The target is the protein component of ribonuclease P, the enzyme that trims precursor tRNA, from Verrucomicrobiota. Its site combines helices, strands and loops, and is rich in arginine and lysine.

Target sequence: MRLSRKHSMTQRSQFHGVRKNGRSKAGRFLILSTLEDEALPHPMVGFITTRKVGKAHDRNLLRRRFRAILQRHGDELANPRRYLVTIPRRGAADASFAELEKDWLKQARRLGLLDSE

Starting antibody Fv: VH: QVQLVESGGGVVRPGRSLRLSCAASGFTFSTYDMNWVRQAPGKGLEWVAYIGNNGKFKYYRDSVKGRFTISRDDSKNTLYLQMNSLRTEDTAVYYCARTLDGDPSEPYINSGWDVWGLGTTVTVSS VL: DIVMTQSPLSLSVTPGEPASISCRSSQSLDEISDIIYLDWYLQKPGHSPQLLIYLGDDLASGVPDRFSGSGSGTEYTLKISRVEAEDVGVYYCMQDLQKTSTFGQGTKLEIK

Backbone model:
Amino acid sequence: MRLSRKHSMTQRSQFHGVRKNGRSKAGRFLILSTLEDEALPHPMVGFITTRKVGKAHDRNLLRRRFRAILQRHGDELANPRRYLVTIPRRGAADASFAELEKDWLKQARRLGLLDSE
Amino acid sequence: QVQLVESGGGVVRPGRSLRLSCAASGFTFSTYDMNWVRQAPGKGLEWVAYIGNNGKFKYYRDSVKGRFTISRDDSKNTLYLQMNSLRTEDTAVYYCARTLDGDPSEPYINSGWDVWGLGTTVTVSS
Amino acid sequence: DIVMTQSPLSLSVTPGEPASISCRSSQSLDEISDIIYLDWYLQKPGHSPQLLIYLGDDLASGVPDRFSGSGSGTEYTLKISRVEAEDVGVYYCMQDLQKTSTFGQGTKLEIK
């Protein structure tokens, strides 16, 4: 799945809505939050990368890695009409891409986001 | 000179309706999430309702759900609270408050109510 | 709803002395996000509330650095390193984590 600018969550109310109405699962390196919205034509993707997870370089690296994970697995979503917010935890910047991907997939399965395989 | 000014308060009997307005000036109203907060005489602060900047997400405290409706008209820079089936326990000063404006690159920083109005008084009594 | 419990409910402080106000939440505020959606507000007598601290420990614009916030899990604290006469009023913690936002019951700070 290719992510473009139209997939990016840019509004405060979108993040607020996912926080207030969504469901989430916390893993070792990240928290994955989601909210279904039948009005959406495609997934809307957001990242919460605060100063508590690292310096600017670390935060940029984490966003790039999570975008790559979502591009690899976005077509596996059972219902693509949703918001997806990925929130790295302390220590995520030191994790490998494979560790982040494994944790992301685990939380996505716990949330029931992926097609059965 | 960022400012919020509430109006529409008054004295009404139980079961009646009032509509509160909150006029915004000095900032781009359409980009801010908004809240209503009330304070009964001699009591603490109590959150009432929230509306997102796009008007899509609305949340209410349980005691007002089904009776109150939050809305906004961005062309008039005005927030509203329609209060129906008013009860004596709704007696309070009603404030509007905006959520702190975050950096566009960090839209998830959407906490902190940094500007409050002066309040408008609603009294519900028989 | 997440219940916010403040302690103490009233505090009398000599000017120049430190003050500390506690806020306890009925459930953790940092388990579904590492962001702490907890604010502190001051309501001076006869005035609207004003934001002091947001996101747990971030100082609002124009607030003196003698105010600080800290905490994690279910326990949060507002500290004033040196109380001044202008600090008189009622302090509220507020959580904004889920659908409903809730305030603590308030802590009245007075000068001895």

Binder residues are marked HC (heavy chain) or LC (light chain); unmarked residues belong to the target. Numbering is sequential along each chain. However plausible, all structures and binding effects here are computed, not measured. Each design is compared with the reference, the best design so far.

## Design 1

With LC I35->V, LC D96->A and LC L97->D, the antibody is predicted to bind worse. No reliable pose emerges, but alanine cannot keep the salt bridge from LC D96 to K20, and valine offers less surface to I48 and T50.

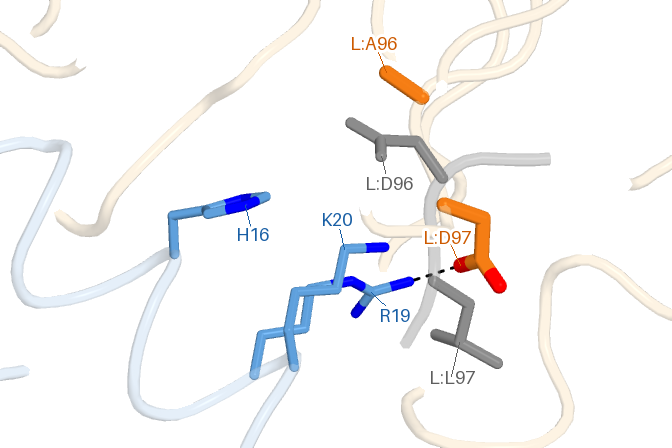
LC D96->A and LC L97->D near H16, R19 and K20, with old side chains gray, new ones orange and target residues blue. Throughout, dashed lines are the polar contacts of just the one model drawn; only those that persist from model to model count as bonds in the text.

## Design 2

The combination HC N110->Q, LC D96->Y and LC L97->W underperforms in silico, and its pose is uncertain. The K20 salt bridge again loses its acid, while the longer glutamine may disturb the hydrogen bonds HC N110 makes with R19 and the R12 backbone.

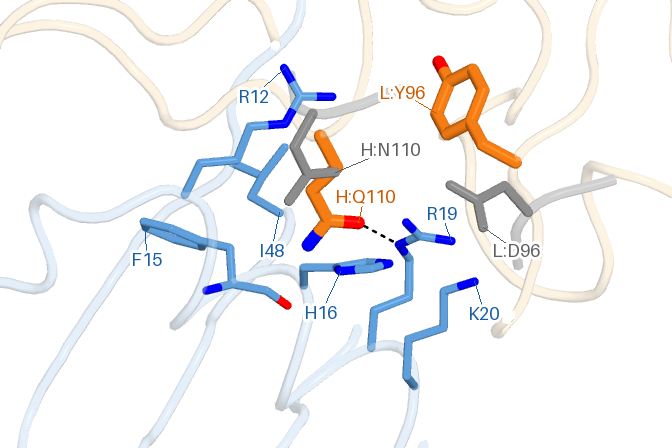
HC N110->Q and LC D96->Y near R12, H16, R19 and K20.

## Design 3

For HC Y59->S, LC I35->W and LC K99->E, the predicted effect is negative. Without a dependable pose, explanations are tentative: serine lacks the ring that lies against K20 and N21, and tryptophan may crowd I48 and T50.

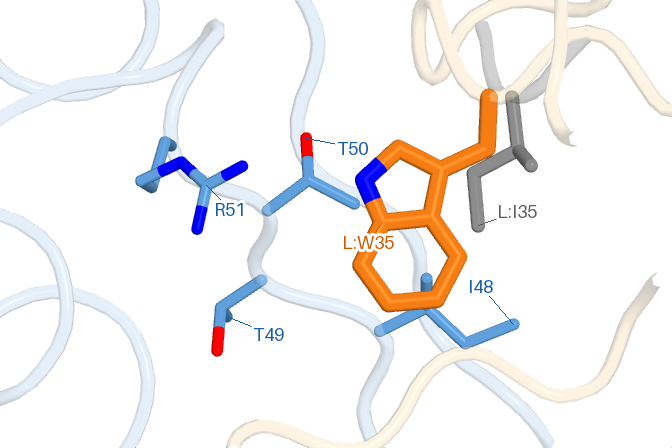
LC I35->W near I48 and T50, overlaid on the reference pose.

## Design 4

With HC N53->D, HC S105->E and HC P107->D, the design is predicted to bind better and becomes the reference. HC E105 forms a salt bridge with R59, where serine had no stable partner. HC D107 exchanges proline's packing against T10, R12 and F15 for contact with F47 and a salt bridge to R63. HC D53 adds hydrogen bonds to the R12 and S13 backbone. Charge complementarity probably helps, although no substitution is tested alone.

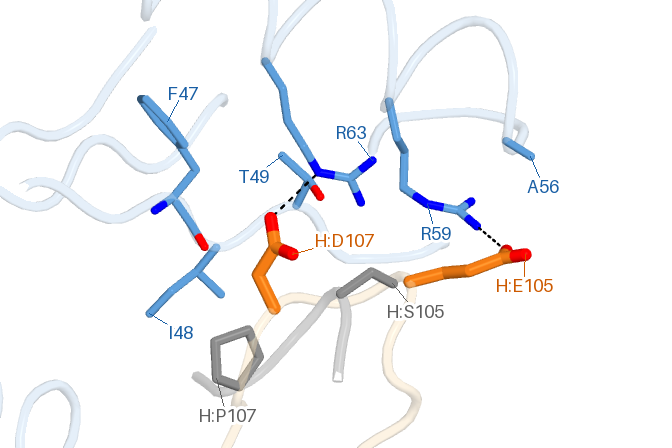
HC P107->D and HC S105->E near F47, R59 and R63, with the old binder overlaid on the new pose.

## Design 5

Together, HC Y59->V, HC D101->Y and LC D96->F have a strongly negative predicted effect. The complex cannot be placed confidently, but neutral rings replace the acids paired with R12 and K20, a likely cost on this basic surface.

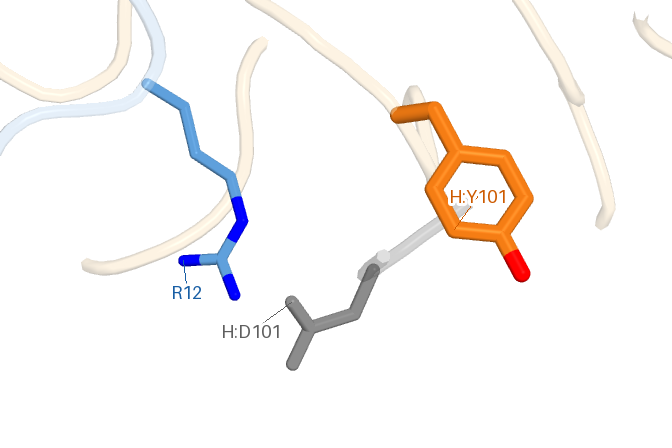
HC D101->Y beside R12, overlaid on the reference pose.

## Design 6

The design carrying HC G52->I, HC Y59->P and LC L55->N is predicted to bind far worse and has no trustworthy pose. Proline cannot reproduce tyrosine's hydrogen bond to N21 and may distort the backbone; isoleucine may fit poorly beside S13.

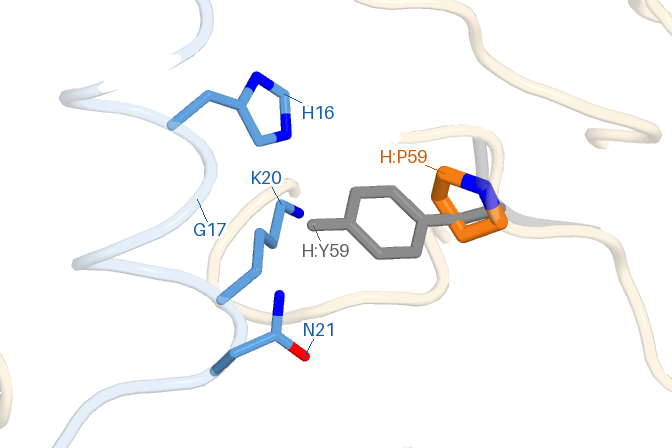
HC Y59->P near K20 and N21, overlaid on the reference pose.

## Design 7

The pair LC L97->V and LC K99->G outperforms in silico and is carried forward. Valine, like leucine, only grazes R19 and K20. Glycine gives up lysine's packing against K20 and hydrogen bond to N21, but bonds to K20 through its backbone, perhaps because it allows a closer approach. Elsewhere, HC F57 gains contact with Q14 and Y83.

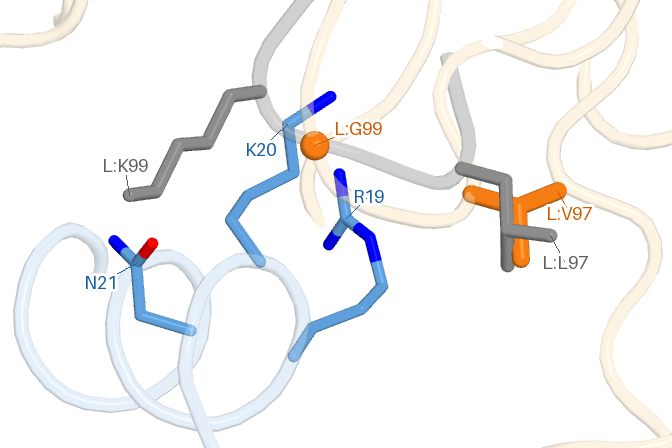
LC K99->G and LC L97->V near R19, K20 and N21.

## Design 8

With HC G52->S and HC I109->T, predicted binding is far worse. Threonine nearly loses isoleucine's contact with I48, suggesting that hydrophobic packing matters there. Serine adds contact with S13, but may intrude where glycine fits.

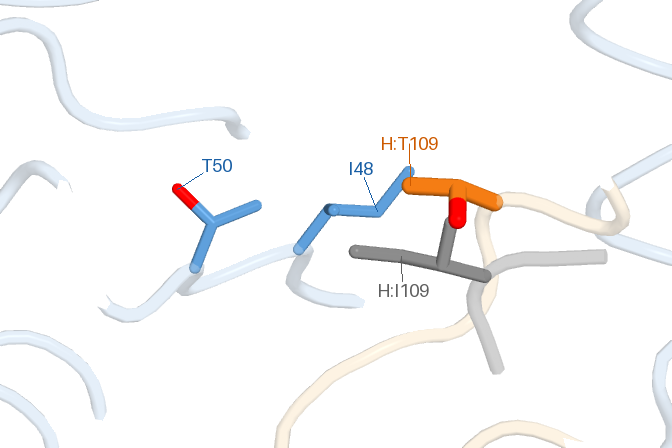
HC I109->T near I48 and T50.

## Design 9

The set HC E106->Y, HC Y108->F and LC G99->T underperforms by a wide margin in silico. HC Y106 rests against T50 in place of a salt bridge to R51, HC F108 loses contact with R12, and LC T99 trades backbone hydrogen bonds to K20 for packing. The new packing apparently cannot replace the polar interactions.

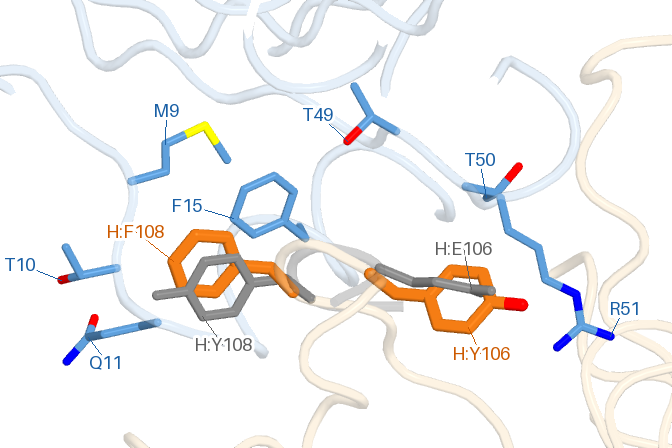
HC Y108->F and HC E106->Y near T10, F15, T50 and R51.

## Design 10

The predicted effect of HC Y50->T, HC N54->H and HC E105->K is negative. Threonine scarcely reaches H16, which tyrosine lay against, and histidine loses asparagine's hydrogen bond to S13. Lysine removes the R59 salt bridge and may be repelled by nearby arginines.

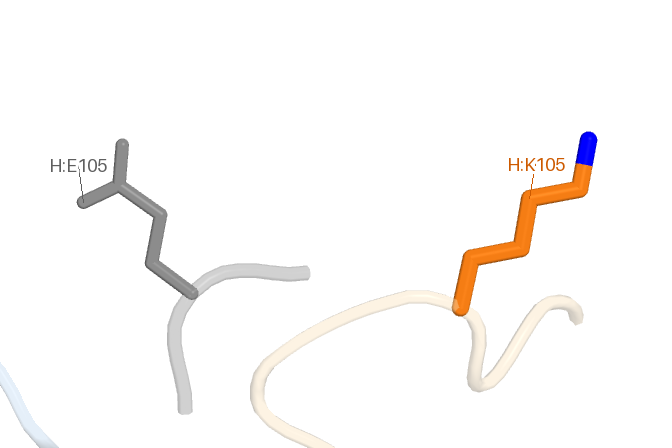
HC E105->K, with the old binder overlaid on the new pose and no target residue close enough to draw.

## Design 11

Combining HC N54->D, LC I35->L and LC G99->K gives worse predicted binding. Aspartate keeps the S13 hydrogen bond but not the Q11 packing, and leucine only brushes I48 and T50, suggesting that isoleucine's shape matters. The restored lysine regains N21 but loses glycine's backbone bonds to K20.

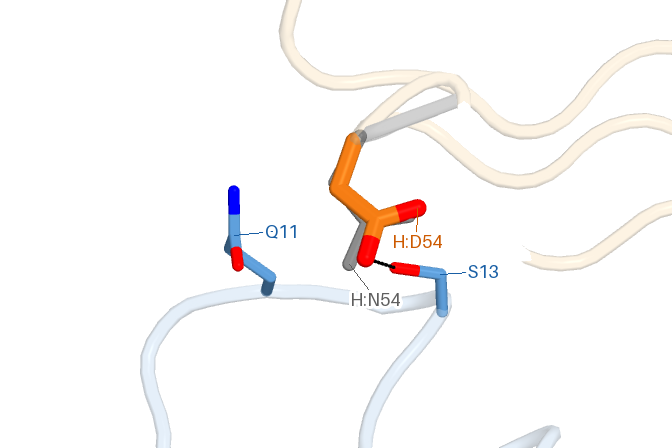
HC N54->D near Q11 and S13.

## Design 12

The pair HC Y59->M and HC D107->Y underperforms in silico. Methionine touches K20 but loses tyrosine's contacts with H16 and N21. HC Y107 forfeits the R63 salt bridge and T49 hydrogen bond for faint contact with F47 and I48. Either loss could explain the result.

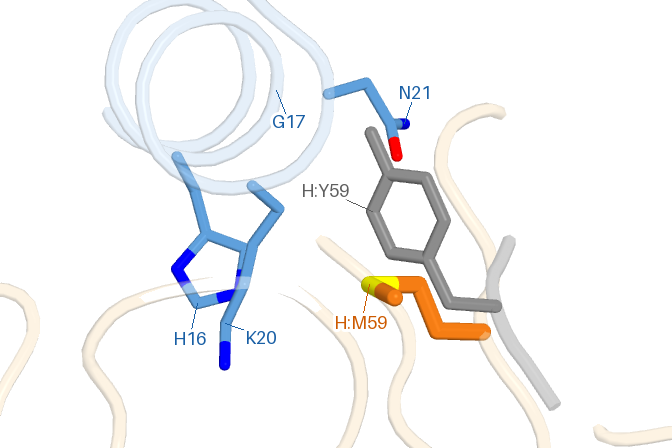
HC Y59->M near H16, K20 and N21.

## Design 13

With HC N54->G, HC D101->N and LC Y37->W, the design is predicted to bind better and becomes the reference. Glycine surrenders Q11 packing and an S13 hydrogen bond, but neighbouring HC D53 gains both kinds of contact, possibly through added loop flexibility. Tryptophan, like tyrosine, lies against R19, offering a broader ring to the cation. HC N101 touches R12 without the former salt bridge, so that charge pair appears dispensable in this combination.

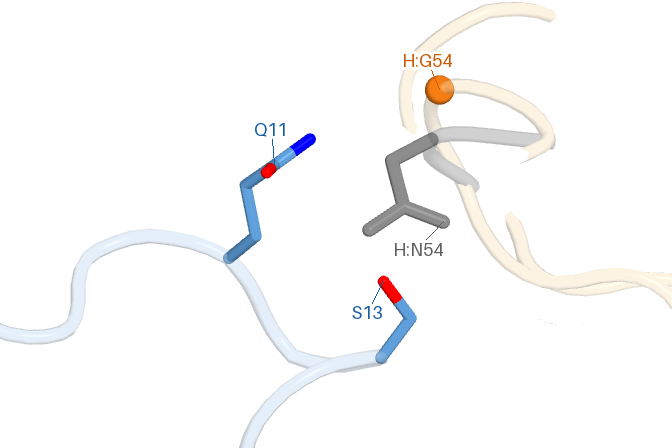
HC N54->G near Q11 and S13.

## Design 14

For HC Y108->F, LC E31->F and LC W37->D, the predicted effect is negative. Aspartate gains a salt bridge to R19, but the ring packing disappears, as does the backbone hydrogen bond from LC D96 to R19. HC F108 keeps F15 but loses T10, and LC position 31 makes no lasting contact either way. Lost packing may outweigh the added charge pair.

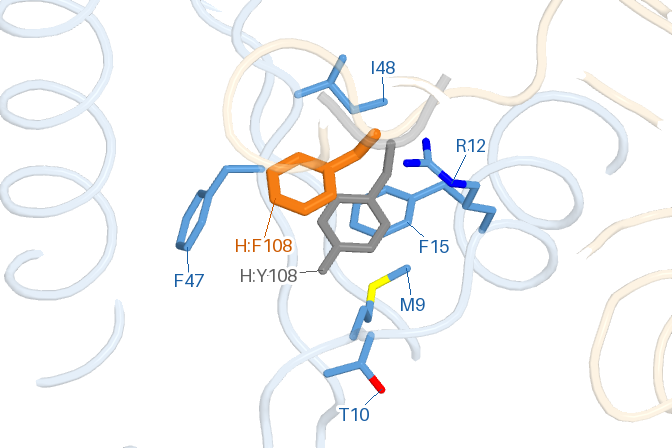
HC Y108->F near T10, R12 and F15.

## Design 15

With HC G52->F, HC Y108->R and LC S101->Y, the antibody is predicted to bind far worse. Phenylalanine presses against S13 and H16 while adjacent HC D53 loses hydrogen bonds to S13, suggesting crowding. Arginine loses T10 and brings positive charge to a basic site, and tyrosine drops serine's hydrogen bond to K20.

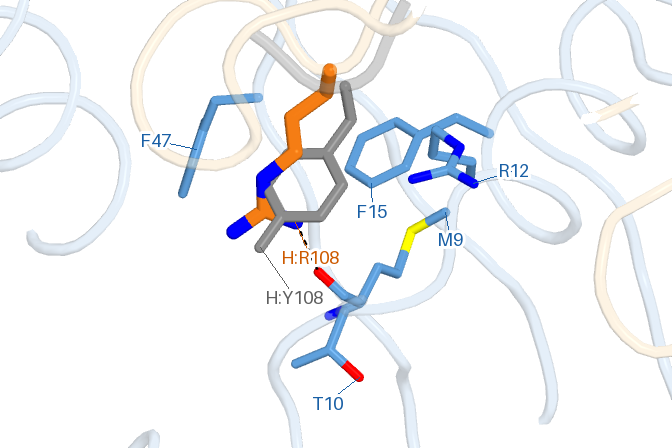
HC Y108->R near T10, R12 and F15.

## What the target wants

Design 13 is the best overall and is predicted to bind far better than the start, with moderate confidence in its modelled interface. It carries the substitutions of designs 4, 7 and 13.

Final sequence: VH: QVQLVESGGGVVRPGRSLRLSCAASGFTFSTYDMNWVRQAPGKGLEWVAYIGDGGKFKYYRDSVKGRFTISRDDSKNTLYLQMNSLRTEDTAVYYCARTLNGDPEEDYINSGWDVWGLGTTVTVSS VL: DIVMTQSPLSLSVTPGEPASISCRSSQSLDEISDIIWLDWYLQKPGHSPQLLIYLGDDLASGVPDRFSGSGSGTEYTLKISRVEAEDVGVYYCMQDVQGTSTFGQGTKLEIK

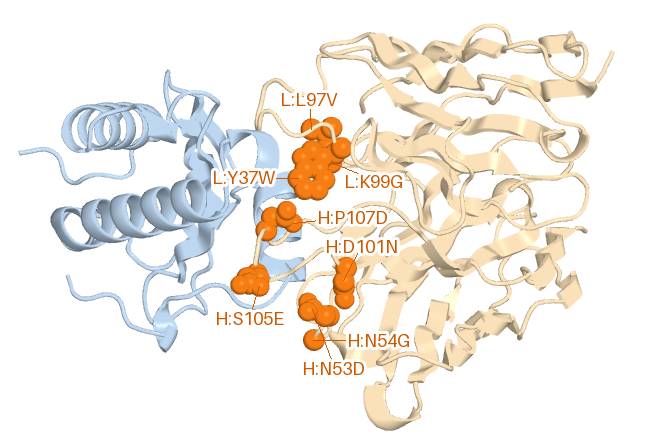
The final complex, with the target pale blue, the binder pale orange and side chains that differ from the start as orange spheres.

The predictions favor acids placed against the target's basic residues: HC E106 at R51 and R59, LC D96 at R19 and K20, and LC D34 at R89. HC E105 and HC D107 also belong to the favored combination, although their salt bridges do not persist in the final model.

Aromatic side chains supply much of the packing: HC Y50 and HC Y59 around H16, HC F57 along S13, Q14 and G17, HC Y108 against T10 and F15, and LC W37 against R19. The isoleucines HC I109 and LC I35 cover I48 and T50. Short polar residues provide hydrogen bonds, from HC D53 to S13, HC N110 to R12 and LC S101 to K20. Glycine is favored at HC 52, HC 54 and LC 99, probably for space or flexibility.

The predictions discourage filling those glycine positions, adding positive charge to the third heavy-chain binding loop, replacing paired acids with aromatic rings, and altering HC Y59 or HC Y108. Because the substitutions come in groups, each single-position preference remains an inference.